# Mutational analysis of a minibinder against Spondin-1

The target was the Spondin domain of mouse Spondin-1.

Target sequence: PILDCCACGTAKYRLTFYGNWSEKTHPKDYPRRANHWSAIIGGSHSKNYVLWEYGGYASEGVKQVAELGSPVKMEEEIRQQSDEVLTVIKAKAQWPAWQPVNVRAAPSAEFSVDRTRHLMSFLTMMGPSPDWNVGLSAEDLCTKECGWVQKVVQDLIPWDAGTDSGVTYESPNKPTIPQEKIRPLTSLDHPQSP

Starting binder sequence: GITLKELKEIFAEVTAGDEGKSKKIFQILNSLGQFLGVDDDADEEEKLQIKVSMEEVEEIFSEDYPEVFEKFKKAYEERKAQ

Computed backbone of the complex, before any changes:
């Protein structure tokens, strides 16, 4: 259960995303040139809002990120939460293979938390894919000592949004009807970095 | 260069009837706009005006989607000839 936060003031964070998967870790139908991460979309929020969670159903916003790489509907949904969201988190897509001559900085975004909106969630699509993503759900940045977590480093596990039944990166489009709950991908698709 | 709008239109045309490839290419083009965009707050219409060279299109699509890329080139040249 998510506990009430007793911290004072606000804290500011920088989310940095390091996409770290390759043909060796996910070999089936791996797109050598087209592999990428869609724009990161999320927010800092209260315990009264669930952006996404294992065992829940994907909203239309989550579905559009997962299936289309589009954050537009998700951003609209987040902004509709009014006082439940403090910062809308947005960061650029990342293209691991496309820019061989230029170093590309990891996408990052700043966000704030406060006593009531002390959780952070985000998602990004593993593209191209049927509906596969990584992200964090309701990461609590408030400590039991009425302070703020200094730093979080978290390995992310791919998950299936329950909206497309494809089994490989390049599977044909196959909408899941009825929609299924969000769940981790099978063991074959577990991230192997670090 | 080729605008992202043109890319989406032509790729949708050449993948008509192959919904799986159409979806994957749409994912790629959406993310490309998000990757190349200068401002996180740019609206969708501004992103559609982003220009990409044919060399960049080839770099992304020719190895992974060779048949679609060849159809794309043909359709693009036909539009240019009009």
């Amino acid at each position: 259960p998510i506990l009430d936060c007793c911290a004072c003031g606000t804290a500011k964070y920088r989310l940095t995303f390091y996409g770290n998967w390759s043909e060796k870790t996910h070999p089936k139908d791996y797109p050598r040139r087209a592999n990428h991460w869609s724009a990161i979309i999320g927010g800092s929020h209260s315990k009264n809002y669930v952006l996404w969670e294992y065992g829940g159903y994907a909203s239309e916003g989550v579905k559009q990120v997962a299936e289309l790489g589009s954050p537009v509907k998700m951003e609209e949904e987040i902004r509709q939460q009014s006082d439940e969201v403090l910062t809308v988190i947005k960061a650029k897509a990342q293209w691991p293979a496309w820019q061989p001559v230029n170093v590309r900085a990891a996408p990052s975004a700043e966000f704030s938390v406060d006593r009531t909106r002390h959780l952070m969630s985000f998602l990004t699509m593993m593209g191209p894919s049927p509906d596969w993503n990584v992200g964090l759900s309701a990461e609590d940045l408030c400590t039991k000592e009425c302070g703020w977590v200094q730093k979080v480093v978290q390995d992310l596990i791919p998950w299936d949004a329950g909206t497309d039944s494809g089994v490989t990166y390049e599977s044909p489009n196959k909408p899941t009807i009825p929609q299924e709950k969000i769940r981790p991908l099978t063991s074959l698709d577990h991230p192997q970095s670090p | 260069g080729i605008t992202l709008k043109e890319l989406k239109e032509i790729f949708a045309e050449v993948t008509a009837g192959d919904e799986g490839k159409s979806k994957k290419i749409f994912q790629i083009l959406n993310s490309l706009g998000q990757f190349l965009g200068v401002d996180d707050d740019a609206d969708e219409e501004e992103k559609l005006q982003i220009k990409v060279s044919m060399e960049e299109v080839e770099e992304i699509f020719s190895e992974d989607y060779p048949e679609v890329f060849e159809k794309f080139k043909k359709a693009y040249e036909e539009r240019k000839a009009q």

All structures and binding outcomes described here were predicted by computation rather than measured.

## K23L+K24E+F35G+E59K

This mutant was predicted to bind more weakly than the starting design. Binder Lys23 had formed salt bridges with target Glu67 and Asp164, Lys24 had lain against target Glu170, Phe35 against target Trp95 and Trp98, and Glu59 had paired with target Arg33. The mutant could not be placed reliably; lost packing and mismatched charges were both plausible causes.

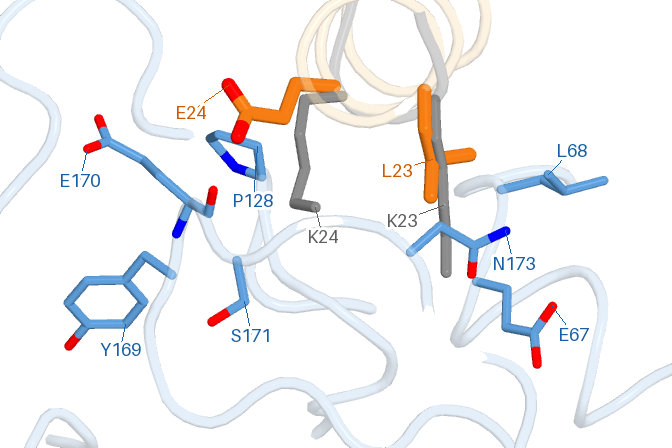
K24E and K23L near target Glu67 and Glu170, with old side chains gray, new ones orange and target residues blue. The close-ups each come from a single predicted structure, whose polar contacts are dashed; the text goes by what most predictions agree on, which may be fewer bonds.

## I2V+N30F+V38G

Predicted binding was unchanged. Binder Phe30 traded the hydrogen bond from Asn30 to the target Leu68 backbone for packing on target Gly69, Ser70 and Pro71, perhaps an even exchange. Binder loop positions 2 and 38 made little or no contact.

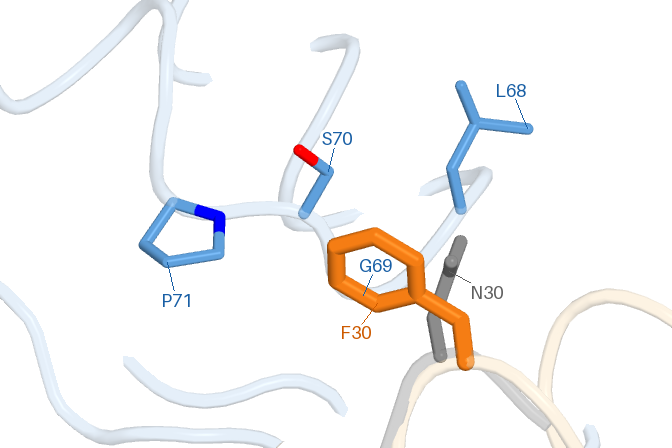
N30F beside target Leu68, Gly69, Ser70 and Pro71.

## D43S

D43S left predicted binding about the same. Neither side chain at this binder loop position engaged the target consistently.

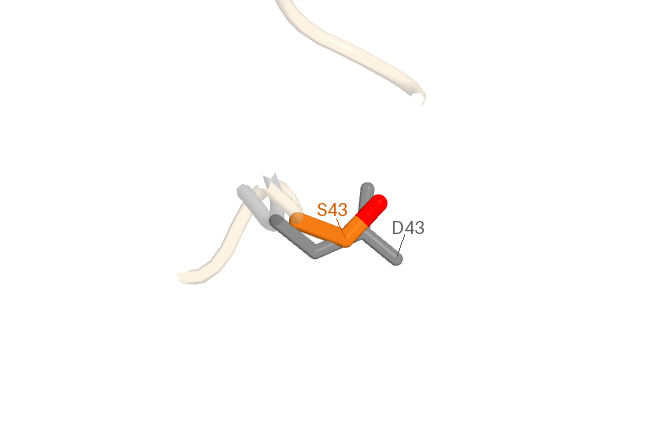
D43S, with no target residue close enough to draw.

## Q27P+S31D+D39N+I60F

Predicted binding was greatly reduced, and no reliable complex emerged. In binder helix 2, Gln27 had hydrogen-bonded to the backbone of target Glu67 and Ser129, and Ser31 to target His36; binder Ile60 had rested on target Trp95 and Trp98. Proline cannot donate hydrogen bonds and distorts helices, making Q27P a likely, though unisolated, cause.

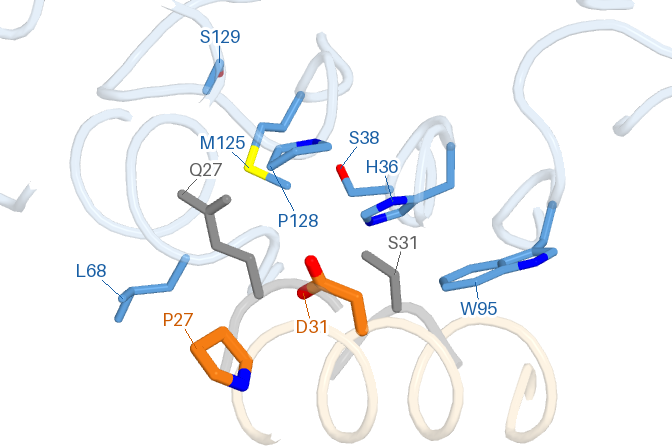
S31D and Q27P near target His36, Leu68 and Ser129.

## G20A+Q27P+I28L+E45D

This combination was predicted to bind far more weakly, with no dependable placement. Binder Ile28 had fitted against target Ala34, His36 and Trp95, whereas binder Gly20 and Glu45 had been peripheral. The recurrence of Q27P strengthened the suspicion against proline without clearing I28L.

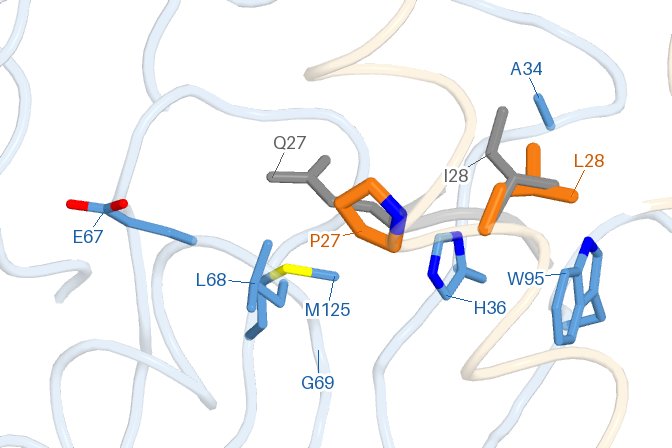
Q27P and I28L near target Ala34, Glu67 and Trp95.

## F35Y

Predicted binding held steady with F35Y. Binder Tyr35 preserved the ring's packing on target Ala93, Gln94 and Trp95, while binder positions 35, 56 and 59 lost contact with target Trp98, apparently at little cost.

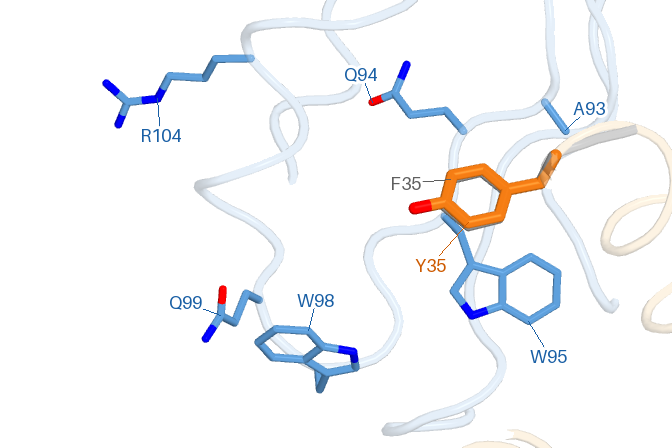
F35Y beside target Ala93, Gln94, Trp95 and Trp98.

## Q34D

Q34D made no appreciable difference to predicted binding. The shorter binder Asp34 still touched target Ala39 but lacked glutamine's packing on target Pro71 and its hydrogen bonds to the target backbone, which therefore seemed dispensable.

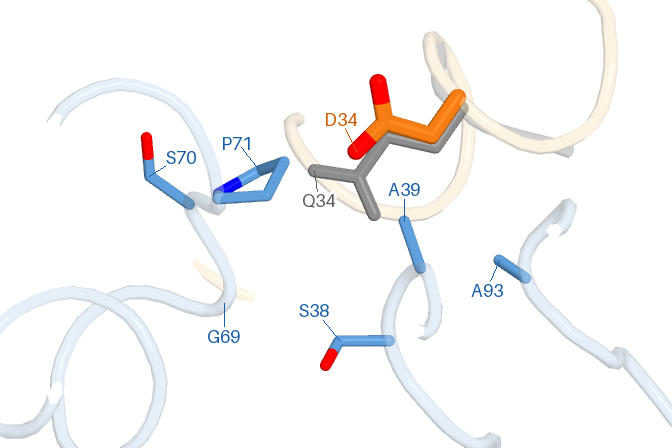
Q34D near target Ala39, Gly69 and Pro71.

## N30W+S31T+E56Y+Y65F

Together these mutations sharply reduced predicted binding. Binder Asn30, Ser31 and Tyr65 had hydrogen-bonded to target Leu68, His36 and Glu170, respectively, and binder Glu56 had touched target Trp98. Without a trustworthy model of the complex, the loss could not be traced to any one change.

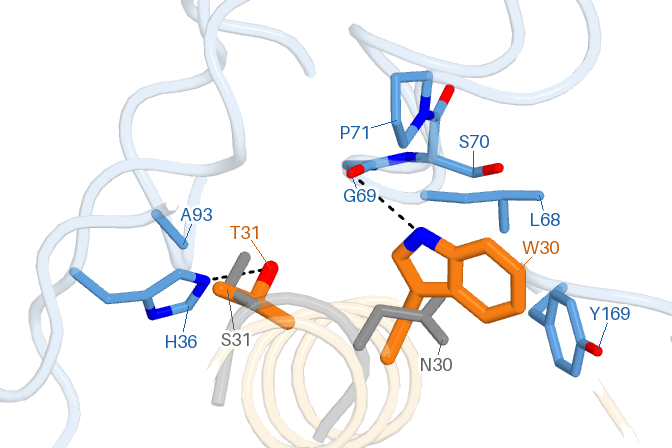
N30W and S31T near target His36, Leu68 and Pro71.

## L32M+F35D+E44W+E59Y

This mutant was predicted to bind about as tightly as the starting design, still the best design so far. Binder Asp35 gained a salt bridge to target Arg104, and binder Met32 reached target Trp98. These gains may have offset binder Tyr59 giving up the salt bridge to target Arg33 and binder Trp44 leaving target Val72.

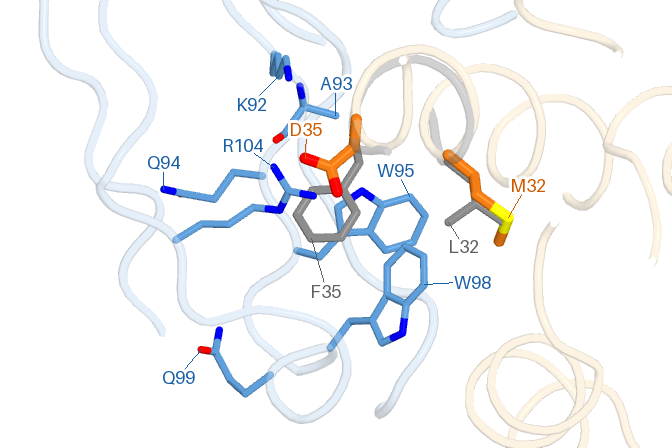
F35D and L32M near target Trp95, Trp98 and Arg104.

## T15D+K24Q+Q34H

Predicted binding was improved, and all three mutations were carried forward. Binder Gln24 kept lysine's hydrogen bond to the target Ser171 backbone and added one to that of Tyr169, suggesting that an amide suited this loop. Binder His34 still packed on target Ala39 and Pro71, but exchanged glutamine's hydrogen bonds for a backbone-to-backbone bond with target Ala93. Binder Asp15 made no stable contact. No mutation could be credited individually.

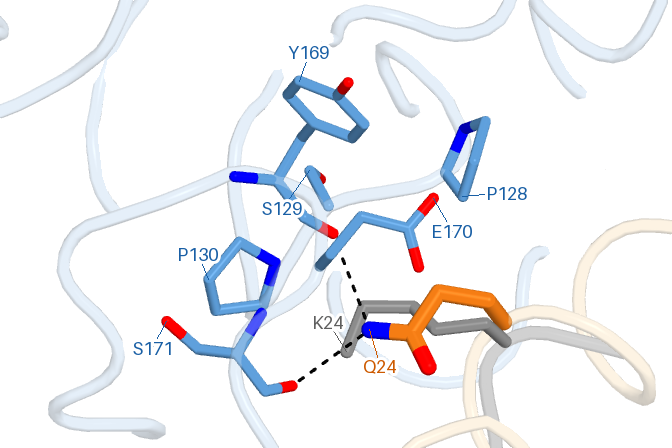
K24Q beside target Tyr169, Glu170 and Ser171.

## Q24E+I28F+S31D+I60F

Against the best design so far, predicted binding was greatly reduced. No reliable arrangement was found. Binder Glu24 may have been repelled by target Glu170, and the phenylalanines may have crowded target Ala34 and Trp95, where both isoleucines had fitted. The serine bonded to target His36 was also replaced.

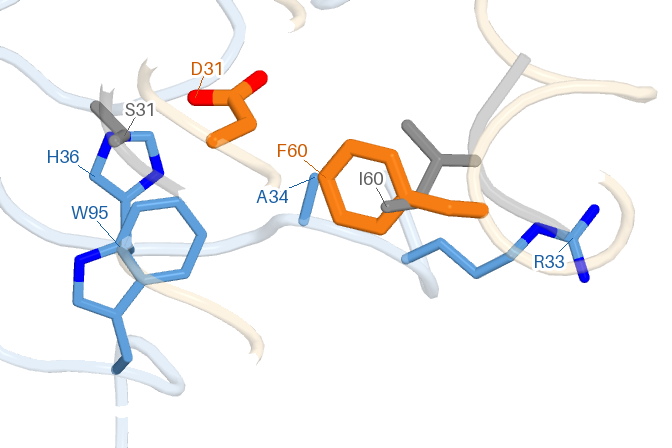
S31D and I60F near target Ala34, His36 and Trp95, with the old binder laid onto the new pose.

## H34D+F35Y+D40V+V68I

This mutant was predicted to bind more tightly and became the best design so far. In the binder loop, Val40 retained a backbone hydrogen bond to target Lys90 and added packing along target Lys90, Ala91 and Lys92. Binder Tyr35 gained hydrogen bonds with target Lys92, Trp95 and Arg104, binder Asp34 lost contact with target Pro71, and binder Ile68 lay outside the interface.

Asp34 and Tyr35 had each been neutral in the starting binder, which pointed tentatively to Val40. A small hydrophobic side chain can lie against alanine and the aliphatic stems of lysines, although a joint effect remained possible.

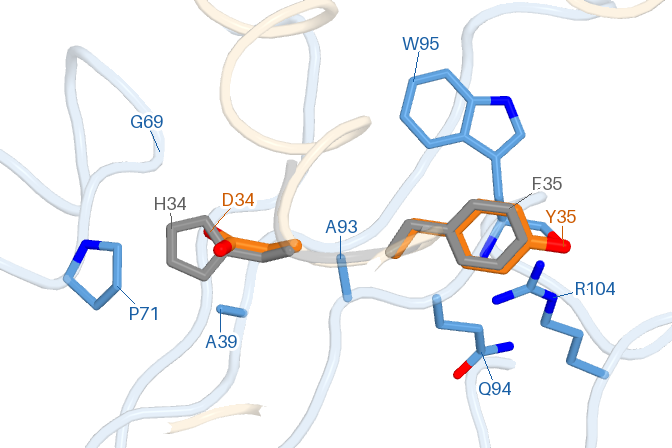
F35Y and H34D near target Ala39, Trp95 and Arg104.

## K21R+Y35W+V40I

Predicted binding was reduced. Binder Trp35 packed on target Trp95, Trp98 and Val103 but lacked the hydrogen bonds of Tyr35, and binder Gly37 lost its bond to target Lys92. Binder Ile40 kept valine's contacts, and Arg21 made no lasting ones. The larger ring may have disturbed the adjoining binder loop, but was not tested alone.

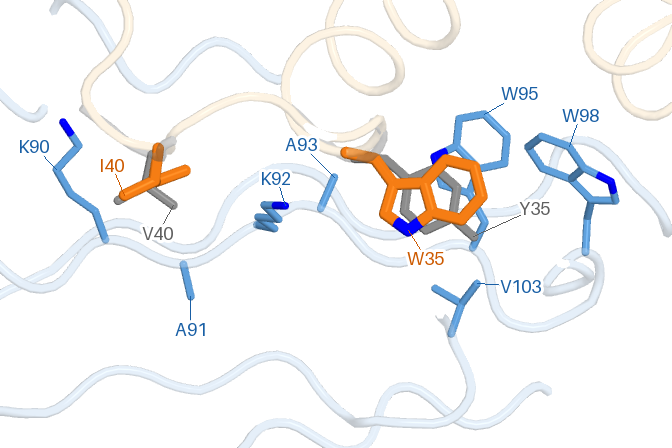
Y35W and V40I near target Lys90, Lys92 and Trp95.

## F26L

F26L improved predicted binding and was retained. In binder helix 2, Phe26 had pressed against target Leu68, which Leu26 only grazed. The contacts did not explain the gain, though a smaller side chain might have let the helix settle more comfortably.

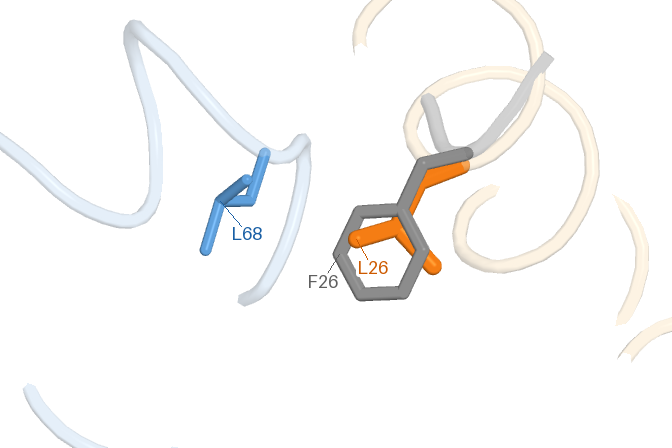
F26L beside target Leu68.

## K23D+S31H+E63Y

Much weaker binding was predicted, and the binder's position became uncertain. Binder Asp23 put a negative charge where lysine had paired with target Glu67 and Asp164, and binder Tyr63 could not replace glutamate's salt bridges to target Arg32 and Arg33. Poorer charge pairing probably contributed, as might replacing binder Ser31 beside target His36.

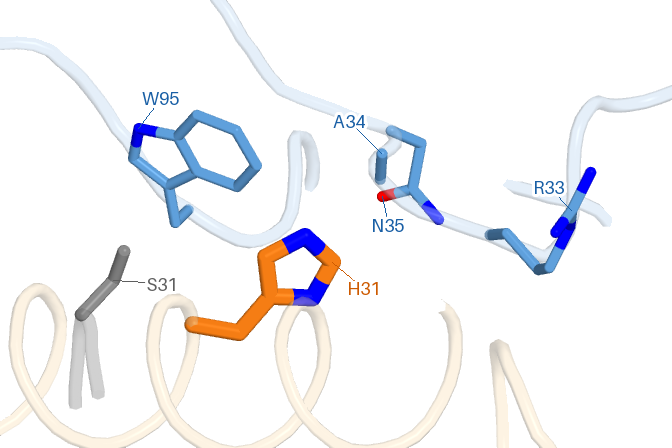
S31H near target Ala34, Asn35 and Trp95, with the old binder laid onto the new pose.

## Q27Y

Q27Y alone greatly reduced predicted binding and left no credible complex. Binder Gln27 had nestled against target Glu67, Leu68 and Met125 while hydrogen-bonding to the target backbone at Glu67 and Ser129. Neither tyrosine nor proline offers that slender, flexible amide, so the site appeared to depend on both its shape and its bonding.

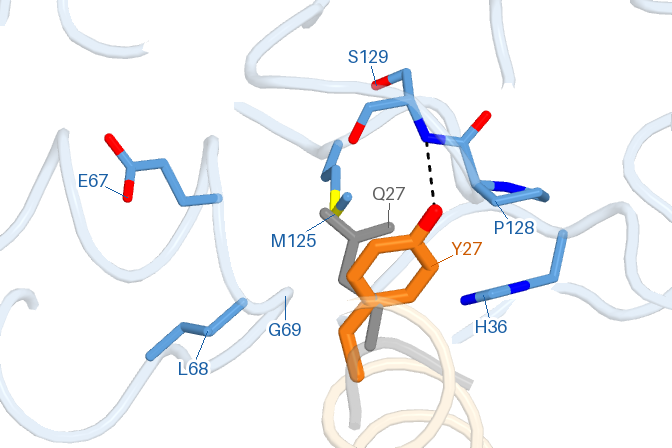
Q27Y among target Glu67, Leu68, Met125 and Ser129.

## I60L

With I60L, predicted binding was unchanged. In binder helix 4, Leu60 kept isoleucine's contacts with target Ala34 and Trp95 and also reached Trp98, suggesting that this hydrophobic patch accepted either branching pattern.

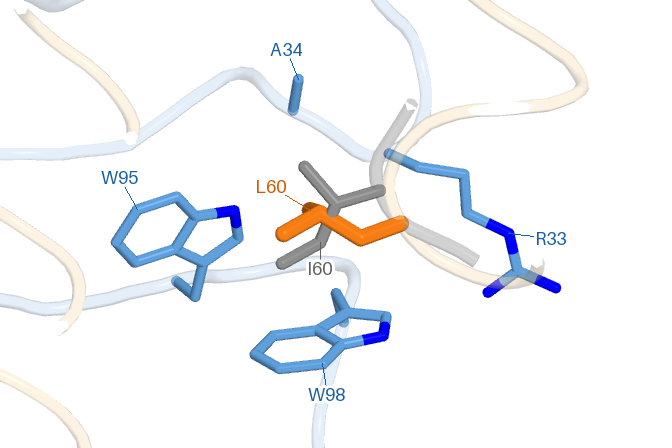
I60L beside target Ala34, Trp95 and Trp98.

## G20I+K23Y+G37Q

This mutant was predicted to bind much like the best design so far. Binder Tyr23 lost lysine's salt bridges but hydrogen-bonded to the backbone of target Glu67 and Pro130. Binder Ile20 added packing on target Ser171 and Pro172, possibly in compensation, while binder Gln37 preserved the backbone bond to target Lys92.

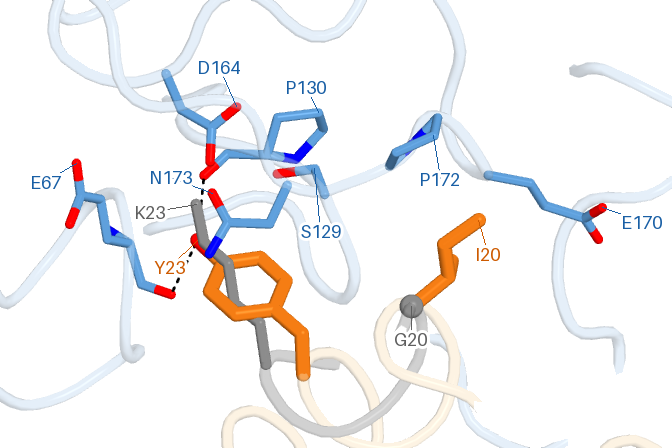
K23Y and G20I near target Glu67, Asp164 and Pro172.

## Q24H+S31F+L32M+I60W

Predicted binding was essentially unaltered. Binder Phe31 replaced serine's hydrogen bond with broader packing on target His36, Ala93 and Trp95, so bulk alone seemed not to explain the earlier losses involving this position. Binder His24 bonded to the target Tyr169 backbone, and binder Trp60 stayed on target Trp95, while binder Met32 lost contact.

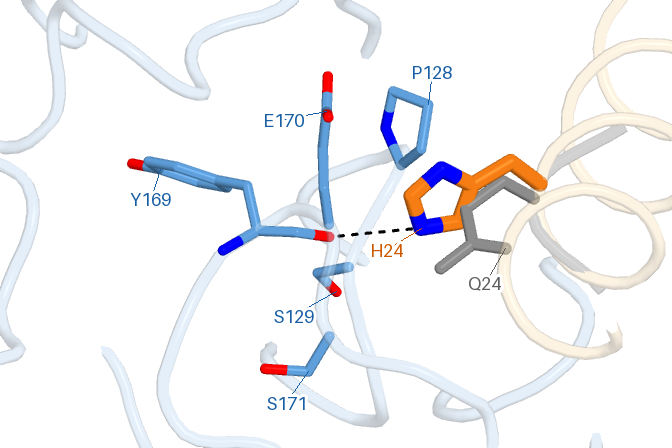
Q24H beside target Pro128, Tyr169 and Glu170.

## T15D+K24Q+F26L+Q34D+F35Y+D40V+V68I

The best design overall carried these seven mutations. It was predicted to bind far more tightly than the starting design, with moderate confidence in the modelled interface.

Final binder sequence: GITLKELKEIFAEVDAGDEGKSKQILQILNSLGDYLGVDVDADEEEKLQIKVSMEEVEEIFSEDYPEIFEKFKKAYEERKAQ

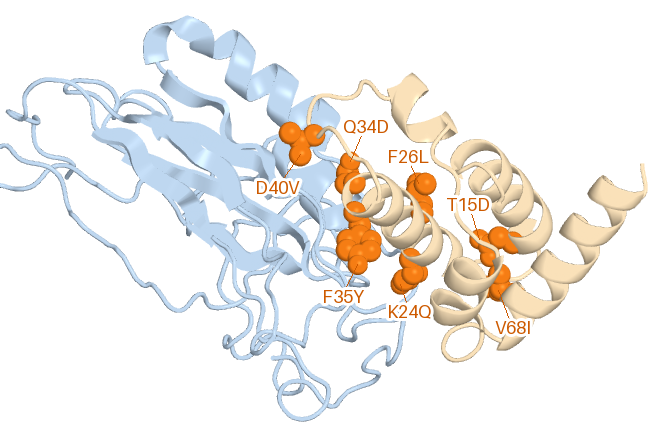
The final complex, with the target pale blue, the binder pale orange and side chains that differ from the start as orange spheres.

## What the predictions favored

Binder helix 2 carried the centre of the interface, with Gln27, bonded to the target backbone, as the clearest requirement. Around it, the predictions favored leucine over phenylalanine at binder position 26, a neutral hydrogen-bonding residue at 24, and Ile28 against target Ala34 and Trp95. Binder Lys23 complemented target Glu67 and Asp164, and binder Ser31 bonded to target His36, although Tyr23 and Phe31 were tolerated in combinations.

On the flanks, the favored binder placed Val40 along target Lys90 to Lys92, Tyr35 and an aliphatic residue at 60 against target Trp95, and acidic residues at 59, 63 and 64 by target Arg32 and Arg33.

The predictions argued most directly against replacing binder Gln27. Acidic residues at binder positions 23, 24 and 31, glycine or tryptophan at 35, and phenylalanine at 60 also accompanied weaker predicted binding, but only alongside other mutations, so those cautions remained provisional.